# Fitting a minibinder to an aminoglycoside phosphotransferase

A protein surface that mixes hydrophobic side chains, charged groups and exposed backbone poses a chemical problem: a binder must cover the nonpolar parts while compensating the polar ones for the water they lose. The site considered here, on an aminoglycoside phosphotransferase from Actinomycetes, spread such a mixture across helices and loops.

Target sequence: MTIPDTWSRAVWRREAAPAIPSVQVTGGHMTSDGTRHHADYVGDSLWVVDYLPGRQLTREQATAAMRIAVAPERLEVDRWASLLGLTAAEARGFAELPVSA

Starting minibinder, 94 residues: MSAEEFARIAERRFRRFLRRISGLMSEGFGETALGLLLMYLRKASSAEEVRRNLEIFARYLRRFLEAMGNEEAAERLDEFYRAVLEEAEEAERQ

Folding the sequences together gives this model.
Amino acid sequence: MTIPDTWSRAVWRREAAPAIPSVQVTGGHMTSDGTRHHADYVGDSLWVVDYLPGRQLTREQATAAMRIAVAPERLEVDRWASLLGLTAAEARGFAELPVSA
Amino acid sequence: MSAEEFARIAERRFRRFLRRISGLMSEGFGETALGLLLMYLRKASSAEEVRRNLEIFARYLRRFLEAMGNEEAAERLDEFYRAVLEEAEEAERQ
């Protein structure tokens, strides 16, 4: 008896990848339960995210921005930030700025 | 002076600031920062509100730049803010 089968499987399961933050899209409006940020469709396959107000984004980019806004600090967001032309630090900083005075 | 005149001074000088720091930040930074400034300025209905919103924006952006370790951009931001206030004050005196 060398290694218990259940012990090996338990170790592998504990190394499961962290969950990707969910984003809901309804009627041209993009939301998520973990943030008050949102994105809106503005035509021509373009979206605007509230914390990136000067940018017209693809759906993939807007989804990435929403995932960054919800992501816990330990989750790496570099791939999503690069879709926005930002570093992870820049993207997280913009998501944390107050959007109203 | 009017809110609109003050906002035009701030926008013009901020675009200059963004050009001066363009090699220090990622490509998407400038678009995003300008959009945020314009949103802050458009909410103001008086010159005093423009001044307050600009101060809030500049203070937060400075902290942001400092947190990223970009002291050169933070210095350029200080120069931008001072220049806007000086130009606005000069315009008020005519």

All structures and changes in binding were predicted by computation, and none was checked by experiment. Each variant was made from the best design so far, called the current lead, and compared with it.

## 1. F64L

The F64L variant seemed, by prediction, to bind more strongly than the starting design. In binder helix 3, F64 had rested against target E90, G93 and F94, whereas leucine touched only G93 and F94. The smaller hydrophobic side chain may have fitted this part of the target helix more comfortably. F64L was carried forward.

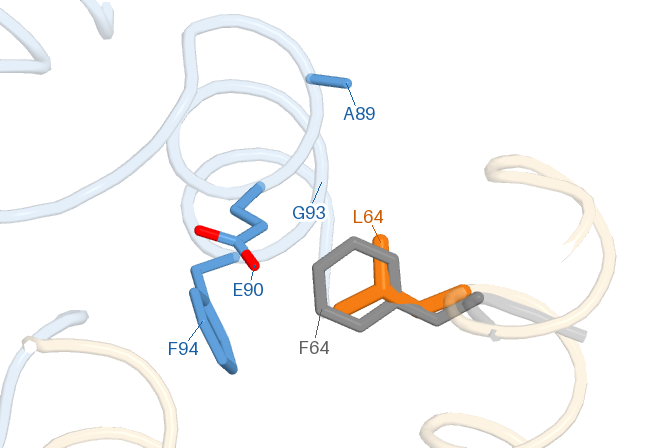
F64L beside target A89, E90, G93 and F94, with the old side chain gray, the new one orange and target residues blue. In every panel, a dashed line is a polar contact in that particular model; the text counts only contacts that most of the models share.

## 2. T32M

In silico, T32M lowered the predicted affinity for the target. In binder helix 2, T32 had touched target L52 and F94 and hydrogen-bonded to R55. Methionine lay against all three and reached target L86, but gave up the hydrogen bond, while binder L64 lost contact with target F94. A long nonpolar chain apparently suited this spot less well than a compact hydroxyl-bearing one, and T32 stayed.

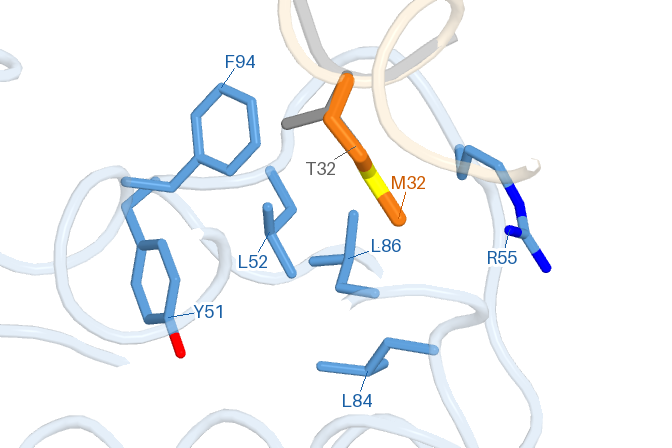
T32M with target L52, R55, L86 and F94.

## 3. S26Q/L36F

For S26Q/L36F, binding was expected to be on par with the current lead's. Binder loop residue S26 had hydrogen-bonded to target E90 and the G85 backbone; glutamine lay against L86, T87 and E90 without those bonds. In helix 2, F36 retained leucine's contacts with target P53 and F94 and added Y51 and L97. A loss and a gain may have cancelled, but neither mutation was isolated, and neither was kept.

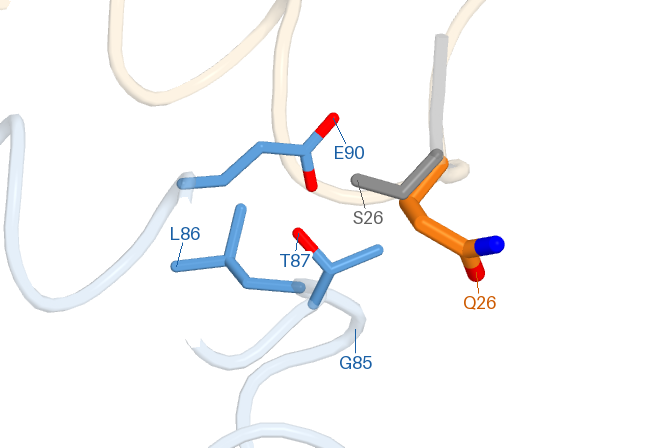
S26Q with target G85, L86, T87 and E90.

## 4. L36V

In simulations of the complex, L36V was predicted to bind about as favorably as the current lead. The shorter valine still reached target P53 and F94 from helix 2, although binder T32 lost touch with target L52. Position 36 thus appeared to allow some variation in hydrophobic size. Leucine was retained.

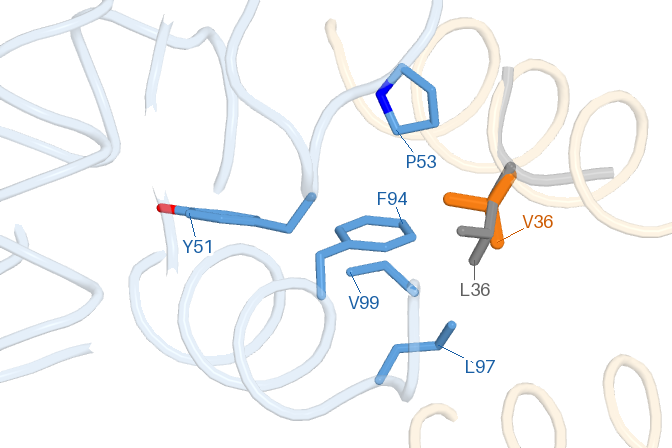
L36V with target P53, F94, L97 and V99.

## 5. K43Q/L61F

K43Q/L61F appeared in the predictions to bind more strongly than the current lead. In helix 2, K43 had simply touched target A101; glutamine hydrogen-bonded to that residue's backbone and met S100. In helix 3, L61 had made no lasting target contact, but phenylalanine reached F94. Binder Y40 and N53 also gained contacts at the target's C-terminal end, while Y60 lost target L97. Either the backbone bond or the aromatic packing could have helped, and both mutations were carried forward.

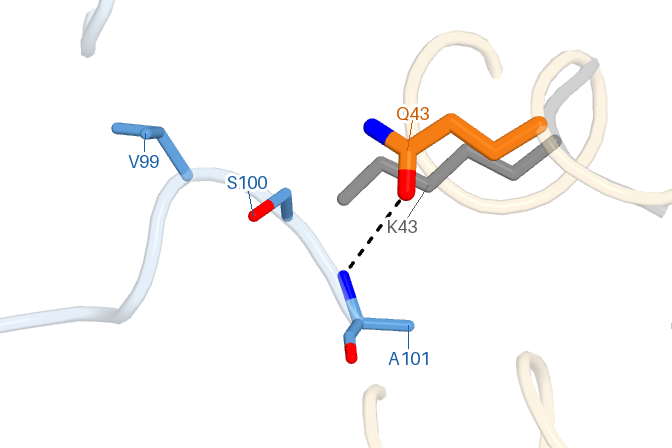
K43Q with target V99, S100 and A101.

## 6. S26M/N53I

In silico, S26M/N53I sharply lowered the predicted affinity. Methionine in the binder loop preserved the main-chain hydrogen bond to target E90 but lacked serine's side-chain bonds to G85 and E90. In helix 3, isoleucine gave up asparagine's contact with target A101, and other contacts along target V99 to A101 vanished too. With both regions disturbed, the cost could not be assigned to either mutation. The pair was discarded.

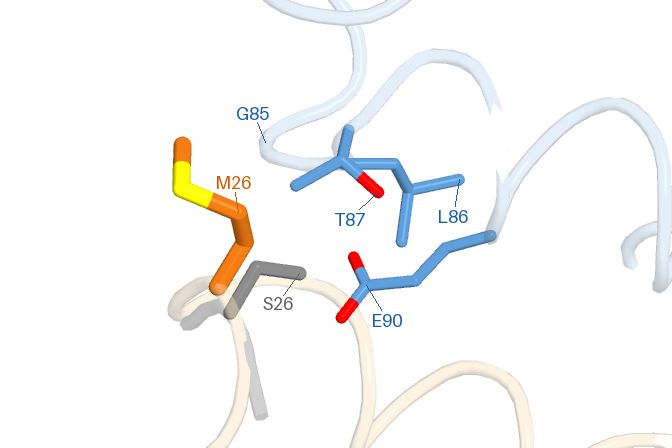
S26M with target G85, L86, T87 and E90.

## 7. T32Q

For T32Q, binding was expected to be far weaker than the current lead's. Glutamine still touched target L52 and F94, but hydrogen-bonded to the Y51 backbone instead of R55. The salt bridge from binder E31 to target R55 also broke. Polarity alone seemed insufficient here; threonine's short reach probably placed its hydroxyl where it was useful. T32 remained.

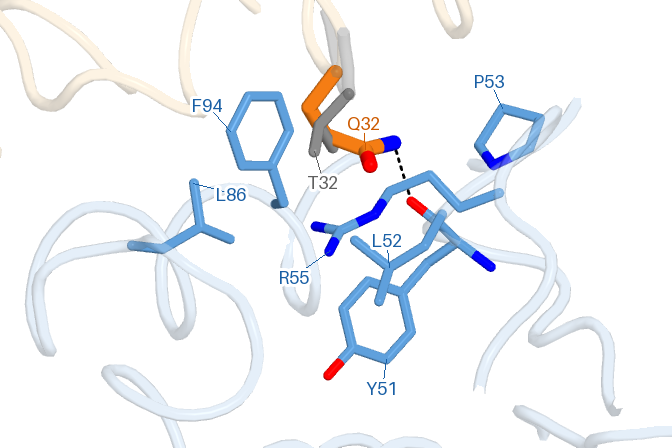
T32Q with target Y51, L52, R55 and F94.

## 8. G35Y

In simulations, G35Y was predicted to bind far less favorably than the current lead. Glycine in helix 2 had only grazed target P53, while tyrosine covered P53 and G54. However, binder E31 and T32 lost their polar links to target R55, and binder S26 switched its hydrogen bond from the target backbone at G85 to T87. The added bulk probably displaced neighboring interactions, and glycine was kept.

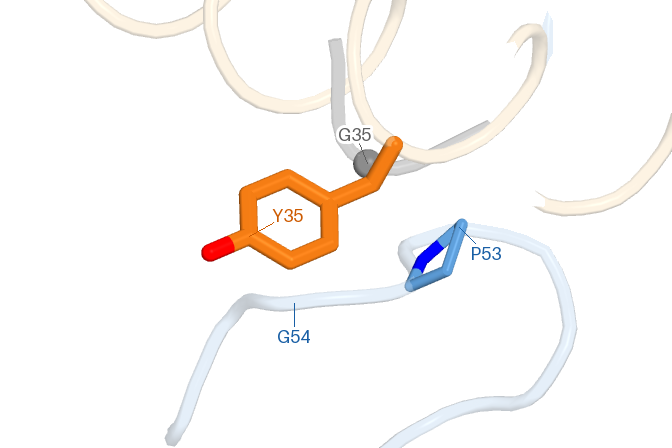
G35Y with target P53 and G54.

## 9. G28R/F29D

G28R/F29D seemed, as modelled, to bind far less strongly than the current lead. Early in helix 2, G28 had formed a backbone-to-backbone hydrogen bond with target G85, and F29 had rested on target E90 and F94. The binder now adopted a different pose, in which arginine found no stable partner and aspartate only brushed target L97. Crowding at position 28 or an acid replacing the ring near target E90 could each have been responsible. Neither was kept.

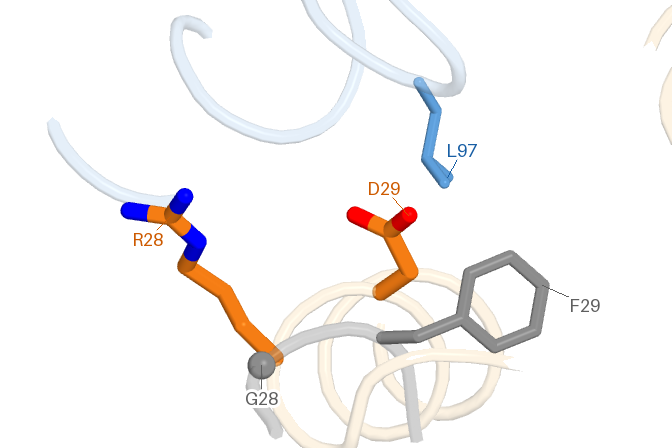
G28R/F29D with target L97, the old binder overlaid on the new pose.

## 10. M39N

In silico, M39N raised the predicted affinity. Methionine in helix 2 had leaned on target P53 and V99; asparagine kept the P53 contact and hydrogen-bonded to the V99 backbone. Binder L36 and Y40 now touched V99 as well, although Q43 lost its links to target S100 and A101. Pairing an amide with exposed loop backbone plausibly outweighed that loss. M39N joined the current lead.

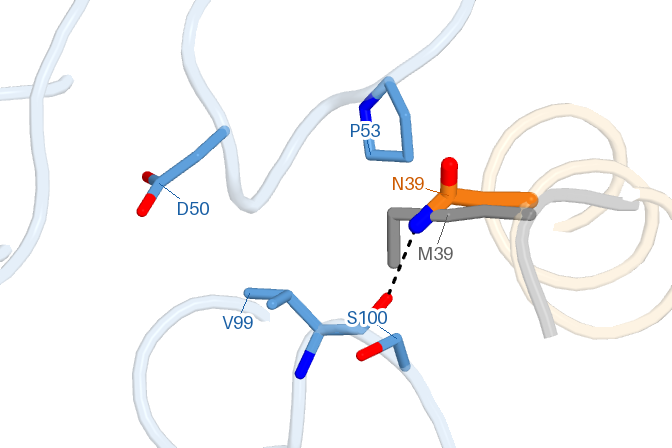
M39N with target P53, V99 and S100.

## 11. Y60D

For Y60D, binding was expected to be weaker than the current lead's. Aspartate in helix 3 touched target P98, as tyrosine had, but binder N39 lost its hydrogen bond to target V99, and binder L36 and Y40 lost packing along the same loop. A charge beside this largely nonpolar stretch may have unsettled it. The mutation was dropped.

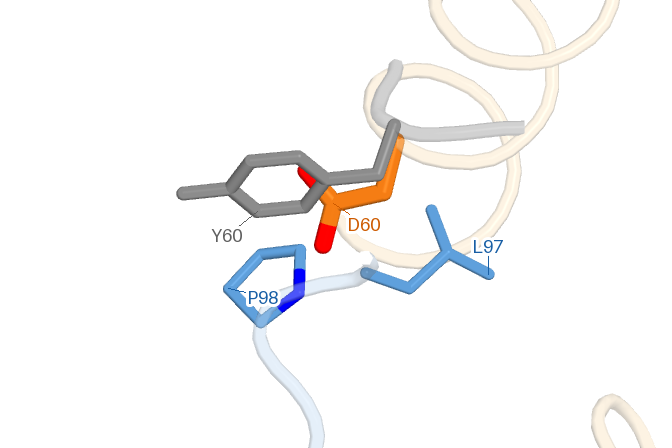
Y60D with target L97 and P98.

## 12. E31M

In simulations, E31M was predicted to bind about as favorably as the current lead. Methionine in helix 2 lay along target R55, as glutamate had, but could not form the salt bridge. That bridge apparently offered little net benefit, perhaps because pairing charges requires partly stripping them of water. The current lead was unchanged.

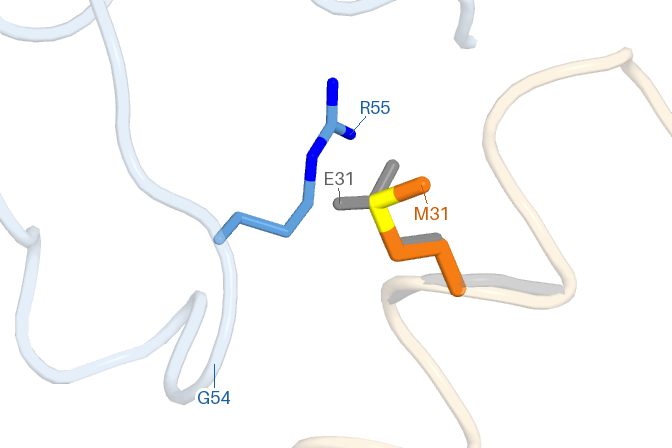
E31M with target G54 and R55.

## 13. L64D

L64D appeared, by prediction, to bind far less strongly than the current lead. Binder L64 had by now been nestling against target G93, F94 and L97. Aspartate lost the F94 contact and brought its negative charge close to target E96. Lost hydrophobic packing and charge repulsion probably acted together, and leucine stayed.

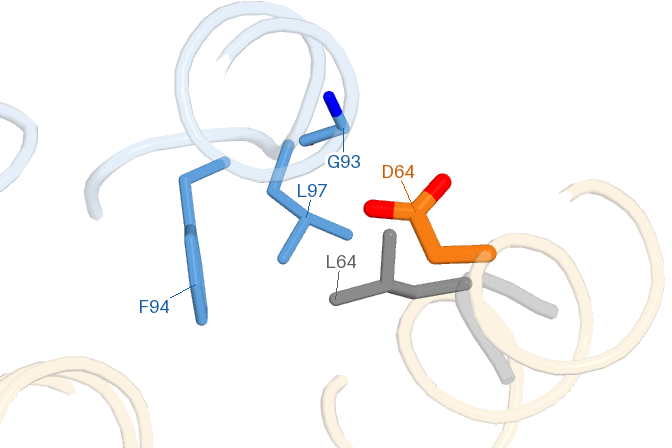
L64D with target G93, F94 and L97.

## 14. G35Y/Y60L

In silico, G35Y/Y60L lowered the predicted affinity. Binder Y35 again covered target P53 and G54, and L60 preserved the contact with target P98. Binder E31 lost its salt bridge, while F61 and L64 both came away from target F94. The earlier single mutation made G35Y the likelier cause, though Y60L was not tested alone. Both were set aside.

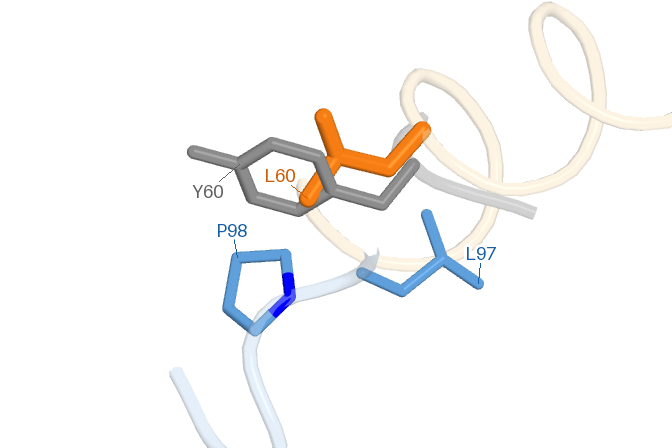
Y60L with target L97 and P98.

## 15. I56L

For I56L, binding was expected to match the current lead's, more or less. Isoleucine in helix 3 had scarcely reached target A101, and leucine made fuller contact. A little more packing on a terminal alanine seemed to matter little, and I56 was retained.

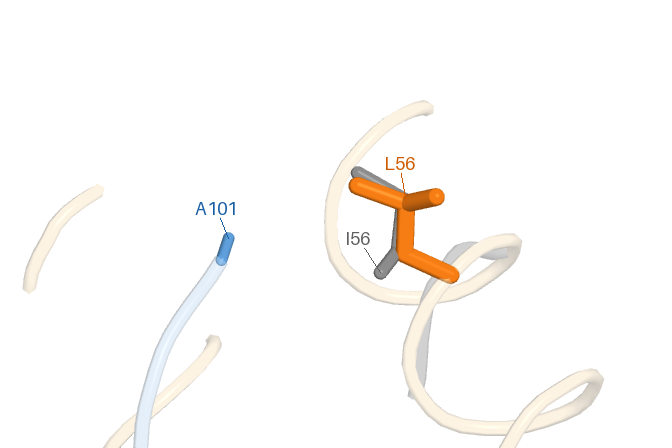
I56L with target A101.

## 16. E31S/T32Q

In simulations, E31S/T32Q was predicted to bind less favorably than the current lead. Serine abandoned glutamate's contacts with target R55, and glutamine touched target L52, R55, L86 and F94 without threonine's hydrogen bond. Binder F61 and L64 also lost target F94. The result fitted the earlier sensitivity of position 32, although the share due to E31S was unknown. Neither mutation was adopted.

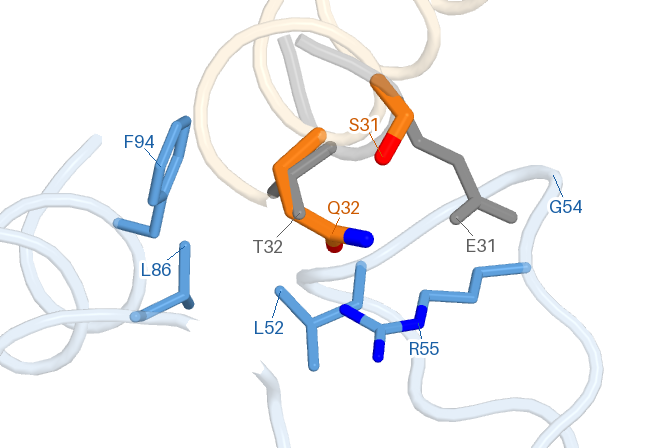
E31S/T32Q with target L52, R55, L86 and F94.

## 17. Y60G

Y60G seemed, as modelled, to bind about as strongly as the current lead. Removing the helix 3 ring ended its packing against target P98 and left only a glancing contact with L97. This suggested that Y60D had suffered from introducing aspartate rather than from losing tyrosine. The current lead kept Y60.

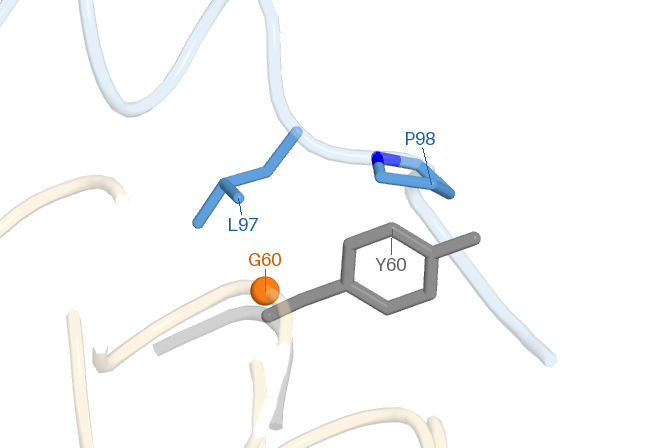
Y60G with target L97 and P98.

## 18. F29L/E31I

In silico, F29L/E31I greatly lowered the predicted affinity. In helix 2, leucine still met target E90 and F94, and isoleucine touched R55 without a salt bridge. Binder S26, A33 and Y40 lost packing on target L86, F94 and V99, respectively, while binder Q43 regained its links to the target's end. These shifts did not readily explain so large a drop. Since E31M had been tolerated, the missing ring or isoleucine's branching seemed likelier causes than the missing charge. The pair was rejected.

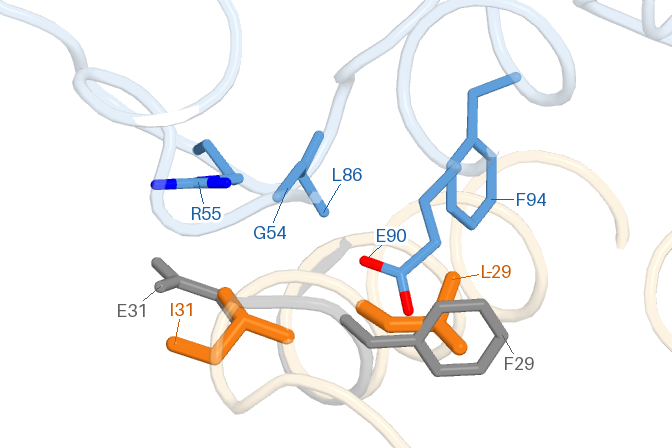
F29L/E31I with target R55, L86, E90 and F94.

## The final design and what the target wants

The best design was the lead established by variant 10. It carried M39N/K43Q/L61F/F64L and was predicted to bind far better than the starting minibinder.

Final sequence: MSAEEFARIAERRFRRFLRRISGLMSEGFGETALGLLLNYLRQASSAEEVRRNLEIFARYFRRLLEAMGNEEAAERLDEFYRAVLEEAEEAERQ

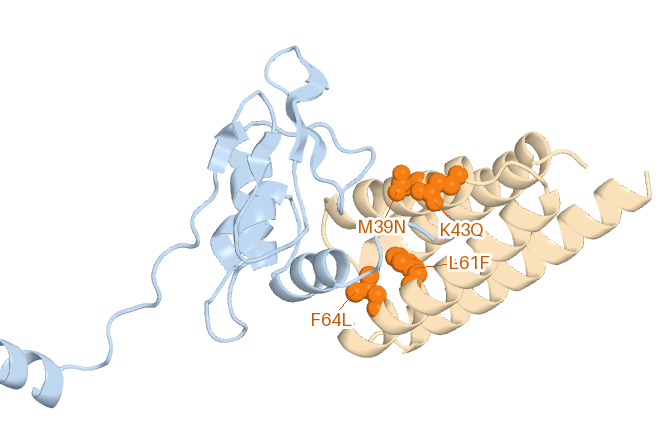
The final complex, with the target pale blue, the binder pale orange and side chains that differ from the start as orange spheres.

The predictions favored a hydrophobic cluster around target F94, supplied by binder F29, A33, F61 and L64, with leucine preferred to phenylalanine at position 64. Beside it they favored compact residues: threonine at binder position 32 to hydrogen-bond with target R55, asparagine at 39 for the target V99 backbone, and glycine at 35. Binder S26 and G28 bonded to the target backbone at G85, and Y40 to that at P98. Evidence for binder S26, G28, F29, Q43 and F61 came only from paired mutations, and A33 and Y40 were never varied.

The predictions tolerated methionine at binder position 31, valine at 36, leucine at 56 and glycine at 60. They disfavored aspartate at 60 or 64, longer side chains at 32 and a bulky ring at 35, even when the larger residue touched more of the target.